The target is a bacterial GIY-YIG domain-containing protein.

Target sequence: MNPVRPFFFTYVLRCKKTNTFYTGATNNLEKRFEEHKKGLVFYTSLRRPLELIYFEACLNKGDTYRRERYLKSGMGKRYLRNRLKEGLVQETTSTF

Starting minibinder sequence: GKIVIKVEVEATEEEVFKVLDELEKIINKYQEEKGYKGASPAGFQKPNEPAIAYLYDEDSDDEDNPLARVISTAEKLENGKYRLTLEIEEL

Co-folded model of the target and the binder:
Amino acid sequence: MNPVRPFFFTYVLRCKKTNTFYTGATNNLEKRFEEHKKGLVFYTSLRRPLELIYFEACLNKGDTYRRERYLKSGMGKRYLRNRLKEGLVQETTSTF
Amino acid sequence: GKIVIKVEVEATEEEVFKVLDELEKIINKYQEEKGYKGASPAGFQKPNEPAIAYLYDEDSDDEDNPLARVISTAEKLENGKYRLTLEIEEL
């Protein structure tokens, strides 16, 4: 069997100026990140410049949505802080 | 469908981030209270165009039956301020 199965992505962007996070979900991560950078996504358009700092890929869209909700939660933000500790240590505040 | 939440806020450019954060909190609270999941309403929103996101039952994998629709708009006004709107419609 060779059909290409689409992955769905849960991703996290960081606003470089405020060190705040934005979590989203998409079936095309590269296209979606370009839209964020170009200001085509209003919720992030005024929070630029943005950095894509994390993503996960799943074959199931529902699992992707559930993960997005988790990563937006307080426990999810703590998970991200611990997971990305080396990459965030110089720029991260305790306000995660 | 029935519109169950409707919010409209006029904001200066300096206030826009704060207003966007508050609108996102409203969406998150609605999702949590209802047990809904879904992508951010900041889909492919362009300036002066609505963005639409669909919400689903948190415990369901049925992607063909959304339970709510979130519509957001951002309009730049002639006085340099922004009009930000949020609507949540149960389906």

All structures and binding outcomes here were predicted from modeled complexes rather than measured.

In the first trial, mutating asparagine 28 to arginine in the binder's first helix was predicted to disfavor binding. Neither the starting design nor the variant could be placed reliably on the target, so no contact explained the loss. The starting design remained the baseline.

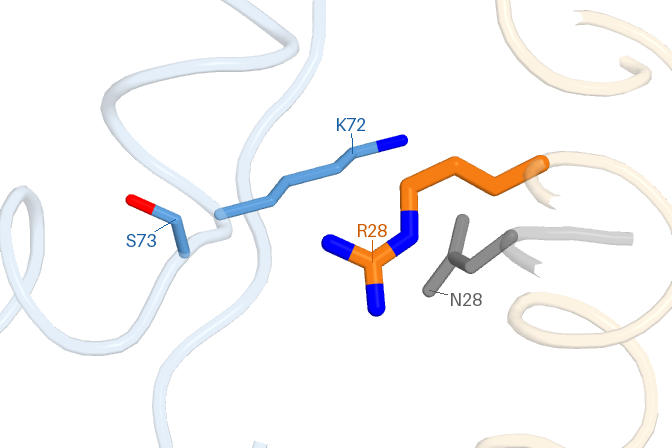
Asparagine 28 to arginine, with the old side chain in gray, the new one in orange, and target Lys72 and Ser73 in blue. In every panel, a dashed line is a polar contact in that particular model; the discussion ignores those that don't recur across predictions.

Trial 2 compared aspartate 21 to phenylalanine, in the same helix, with the baseline, and the predicted advantage went to the baseline. An aromatic ring replaced a charge, but the docking stayed too uncertain to say why that hurt.

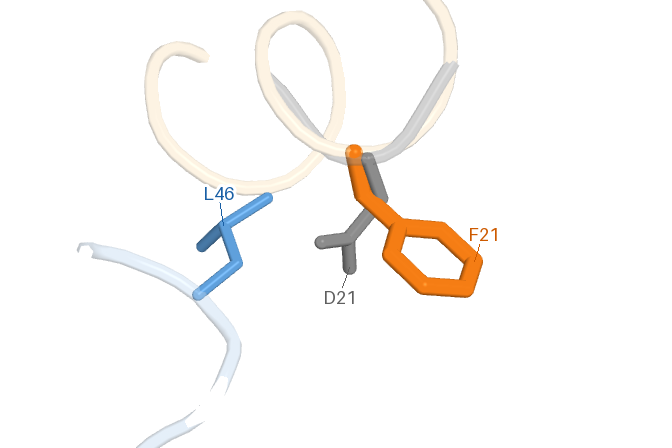
Aspartate 21 to phenylalanine with target Leu46, the old binder superposed on the new pose.

Trial 3 combined two loop mutations, glycine 38 to tyrosine and alanine 39 to phenylalanine, which made essentially no difference to predicted binding. The binder still lacked a settled position, and neither was kept.

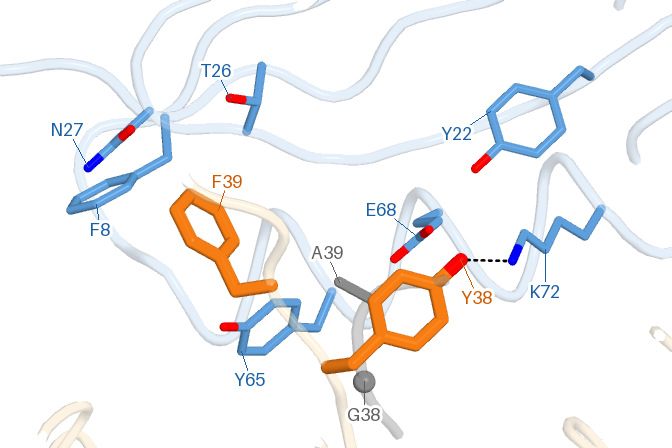
Glycine 38 to tyrosine and alanine 39 to phenylalanine, with target residues including Tyr22, Tyr65, Glu68 and Lys72.

The proline 47 to leucine variant of trial 4 was computed to bind about as well as the baseline. This loop mutation also left no dependable interface to inspect and was set aside.

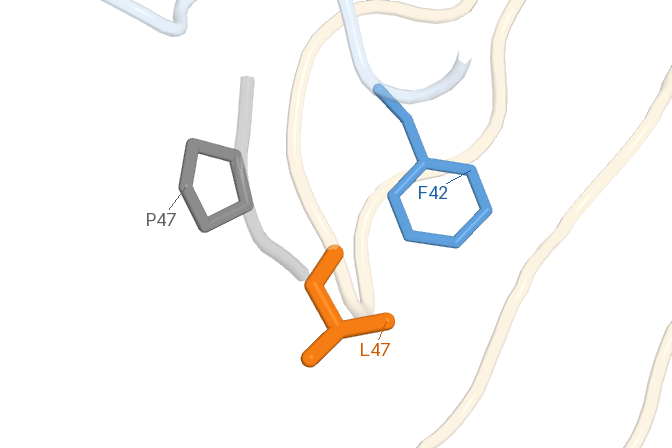
Proline 47 to leucine, with target Phe42.

With phenylalanine 17 to valine and lysine 37 to isoleucine in trial 5, the complex was expected to form more readily. The binder now took up a defined position. Its Val17, in the first helix, rested against target Leu46, while its Ile37, in a loop, lay against target Gly62, Tyr65 and Arg66.

Valine may have fitted where phenylalanine was too bulky, and removing lysine may have eased repulsion from a basic target helix. Their contributions could not be separated, and both entered the new baseline.

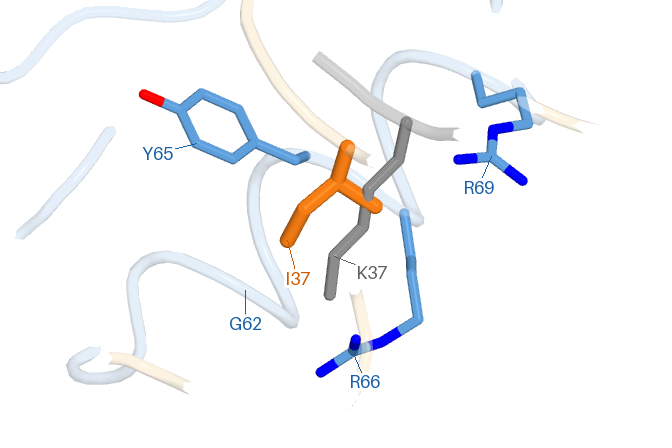
Lysine 37 to isoleucine, with target Gly62, Tyr65, Arg66 and Arg69.

When the binder took on glycine 38 to tyrosine in trial 6, its predicted engagement with the target was impaired. The glycine had only grazed target Tyr65 and Glu68, and with tyrosine the binder's placement became uncertain again. Perhaps this interface was too tenuous to accommodate a large ring there. The baseline stood.

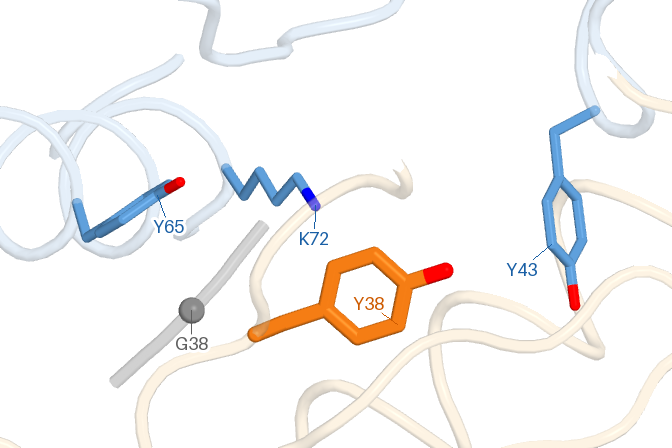
Glycine 38 to tyrosine, with target Tyr43, Tyr65 and Lys72.

In trial 7, glutamate 63 to aspartate, in a binder loop, had a neutral influence on modeled binding. Both side chains lay against target Lys61, and aspartate added a salt bridge to it. Surface ion pairs often gain little over being solvated, which may explain the result. Glutamate was retained.

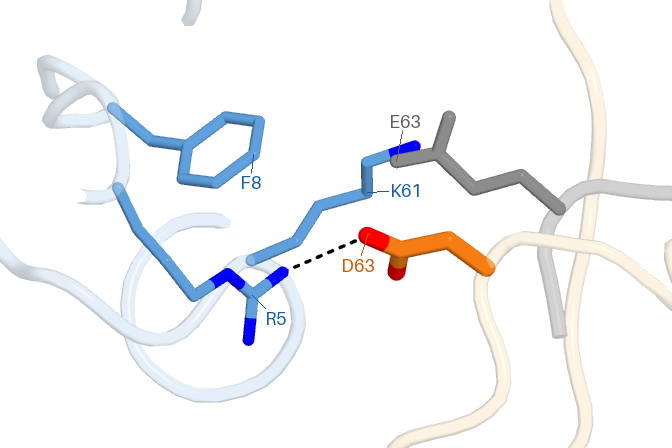
Glutamate 63 to aspartate, with target Arg5, Phe8 and Lys61.

Trial 8 set glutamate 32 to serine against the baseline, and the prediction was a tie. Either residue at this helical position only brushed target Arg69. Binder Glu24 picked up a contact with target Lys72 to no evident benefit, and the mutation was dropped.

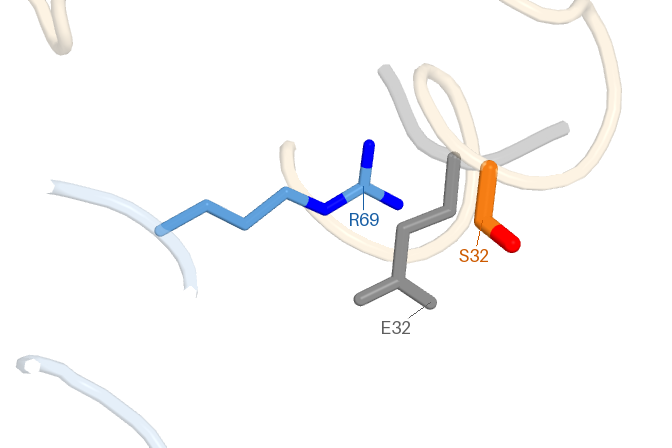
Glutamate 32 to serine, with target Arg69.

Leucine 20 to phenylalanine, in trial 9, made no appreciable difference to computed binding. From the first helix, both side chains nestled against target Phe42 and Tyr43, suggesting that this aromatic patch accepted either hydrophobic shape. Binder Phe44, however, lost its packing against target Phe42. The baseline kept leucine.

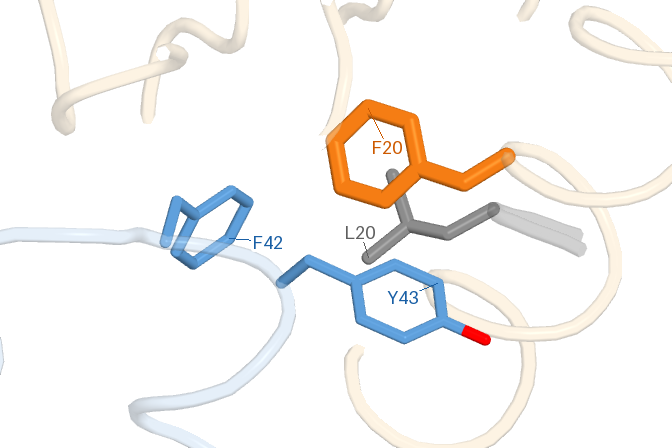
Leucine 20 to phenylalanine, with target Phe42 and Tyr43.

In trial 10, the proline 47 to leucine variant was predicted to be a far stronger binder than the baseline. Proline had made no lasting contact, whereas leucine sat against target Phe42. Binder Val17 also reached target Tyr43, and binder Gly43 gained backbone hydrogen bonds to target Tyr22 and Arg32. In exchange, binder Phe44 gave up its packing and backbone hydrogen bond with target Phe42, and binder Ser40 lost its hydrogen bond to target Lys72.

Leucine probably covered the target's aromatic ring and helped reseat the loop. Since the same mutation had been neutral in trial 4, it apparently needed the foothold supplied by binder Val17, Ile37 or both. It joined them in the baseline.

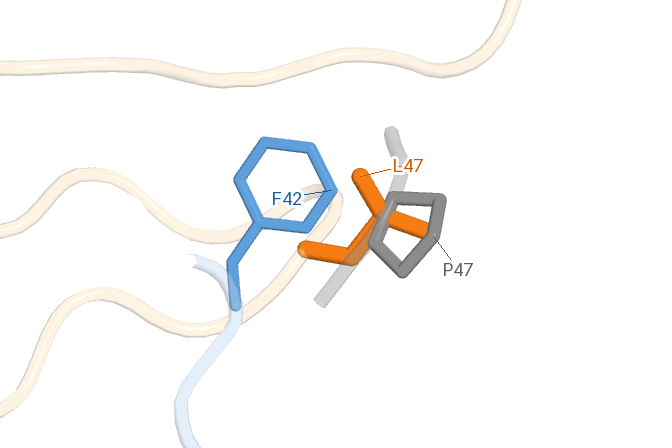
Proline 47 to leucine, with target Phe42.

With glutamate 24 to leucine and leucine 47 to valine in trial 11, the complex was expected to form less readily. Binder position 24, in the first helix, traded a salt bridge with target Lys72 for packing against target Tyr43, while binder Val47 still touched target Phe42. Among other changes, binder Asp21 gained a salt bridge with target Arg47, but binder Val16 and Val17 lost contact with target Phe42 and Tyr43, respectively. The missing charge, the shorter side chain at 47 or both could have been responsible, and neither mutation was kept.

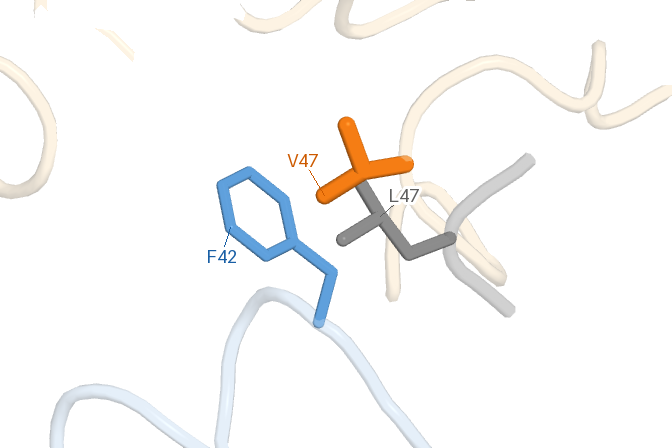
Leucine 47 to valine, with target Phe42.

When the binder took on glutamine 45 to leucine and aspartate 61 to glutamate in trial 12, its modeled engagement was preserved. Binder loop position 45 kept its hydrogen bond with target Phe42, understandably for a bond between backbones. In another loop, binder Asp61 had skimmed target Asn60, Gly62 and Arg66, whereas the longer glutamate made a hydrogen bond to that asparagine and a salt bridge with that arginine. With no net gain, the baseline was unchanged.

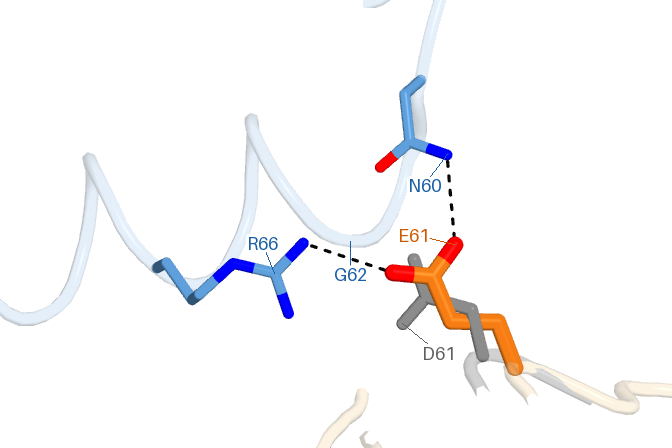
Aspartate 61 to glutamate, with target Asn60, Gly62 and Arg66.

In trial 13, leucine 47 to methionine was predicted to disfavor binding strongly. Methionine met target Phe42 as leucine had, so the contacts alone did not explain the drop. A flexible, unbranched chain may have fitted the ring less snugly. Leucine stayed.

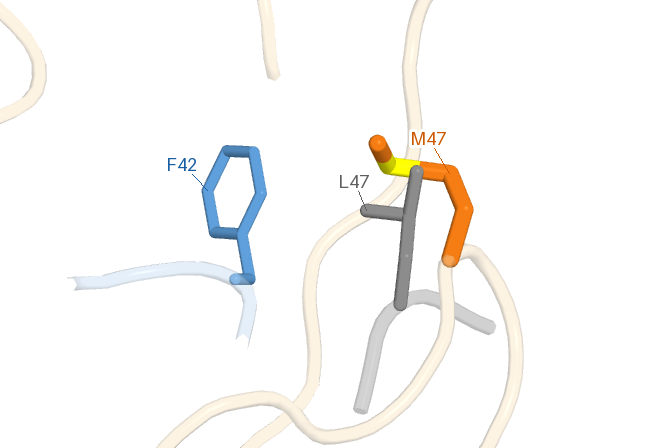
Leucine 47 to methionine, with target Phe42.

Trial 14 compared leucine 47 to arginine with the baseline, which held a large predicted advantage and was retained. Arginine also lay against target Phe42, but its flexibility and charge presumably suited this hydrophobic spot poorly. Merely reaching the ring seemed insufficient.

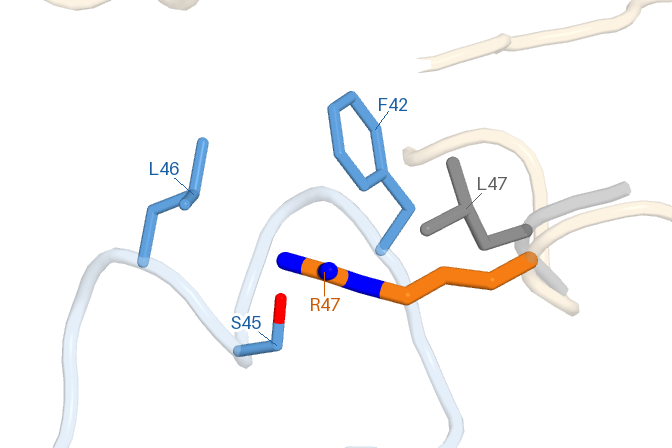
Leucine 47 to arginine, with target Phe42, Ser45 and Leu46.

Glycine 38 to tyrosine, in trial 15, improved predicted binding. Where glycine had scarcely reached target Tyr65, the new ring packed against it, and the binder shifted. Along its first helix, Asp21 gained a salt bridge with target Arg47, Glu24 met target Tyr43, and Asn28 met target Lys72. Binder Val16 lost its packing with target Phe42, as did binder Val17 with target Tyr43 and Arg47.

This variant differed from that of trial 6 only by binder Leu47, which plausibly anchored the complex well enough for the tyrosine to become useful. It became the baseline.

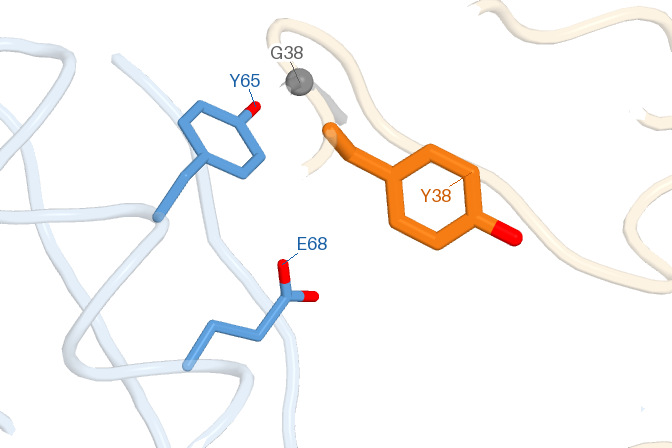
Glycine 38 to tyrosine, with target Tyr65 and Glu68.

The alanine 42 to leucine variant of trial 16 was computed to be a far weaker binder than the baseline. The loop alanine had lightly touched target Tyr22, whereas leucine lay against target Tyr43. Some contacts appeared, including a salt bridge from binder Glu24 to target Lys72, but binder Asn28 came away from that lysine, and binder Glu32 and Ile37 from target Arg69. The extra bulk may have levered the binder out of its better seating, and alanine was kept.

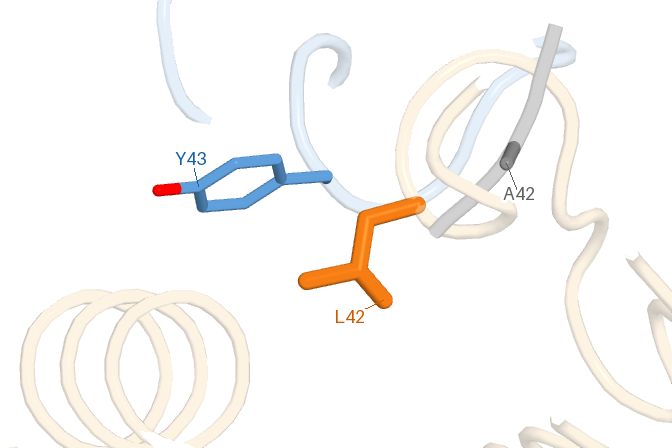
Alanine 42 to leucine with target Tyr43, the old binder superposed on the new pose.

The best design overall was that of trial 15, carrying phenylalanine 17 to valine, lysine 37 to isoleucine, glycine 38 to tyrosine and proline 47 to leucine. It had a confidently modeled interface and was predicted to bind far better than the starting design.

Final sequence: GKIVIKVEVEATEEEVVKVLDELEKIINKYQEEKGYIYASPAGFQKLNEPAIAYLYDEDSDDEDNPLARVISTAEKLENGKYRLTLEIEEL

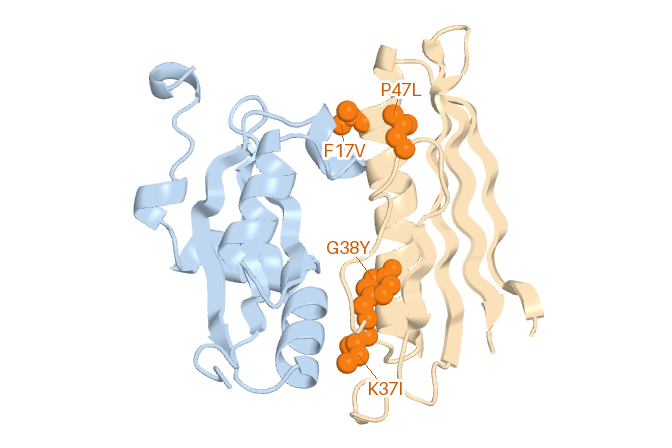
The final complex, with the target in pale blue, the binder in pale orange and the side chains that differ from the start as orange spheres.

The predictions favored hydrophobic coverage of two target patches. At target Phe42, Tyr43 and Leu46, they preferred leucine at binder position 47, supported by Val16, Val17, Ala74, Tyr82 and a sizeable hydrophobic residue at 20. Around target Tyr65, they favored binder Ile37, tested only together with Val17, and binder Tyr38, which helped only once Leu47 was present.

Polar contacts completed the modeled interface. Binder Phe44 and Gln45 paired their backbones with target Tyr43 and Phe42, while binder Asp21, Glu58 and Glu63 formed salt bridges with target Arg47, Arg69 and Lys61, respectively. Acidic side chains suited those basic partners, although extra salt bridges did not reliably help. Above all, the predictions favored keeping binder position 42 small and avoiding methionine or arginine in place of leucine at 47.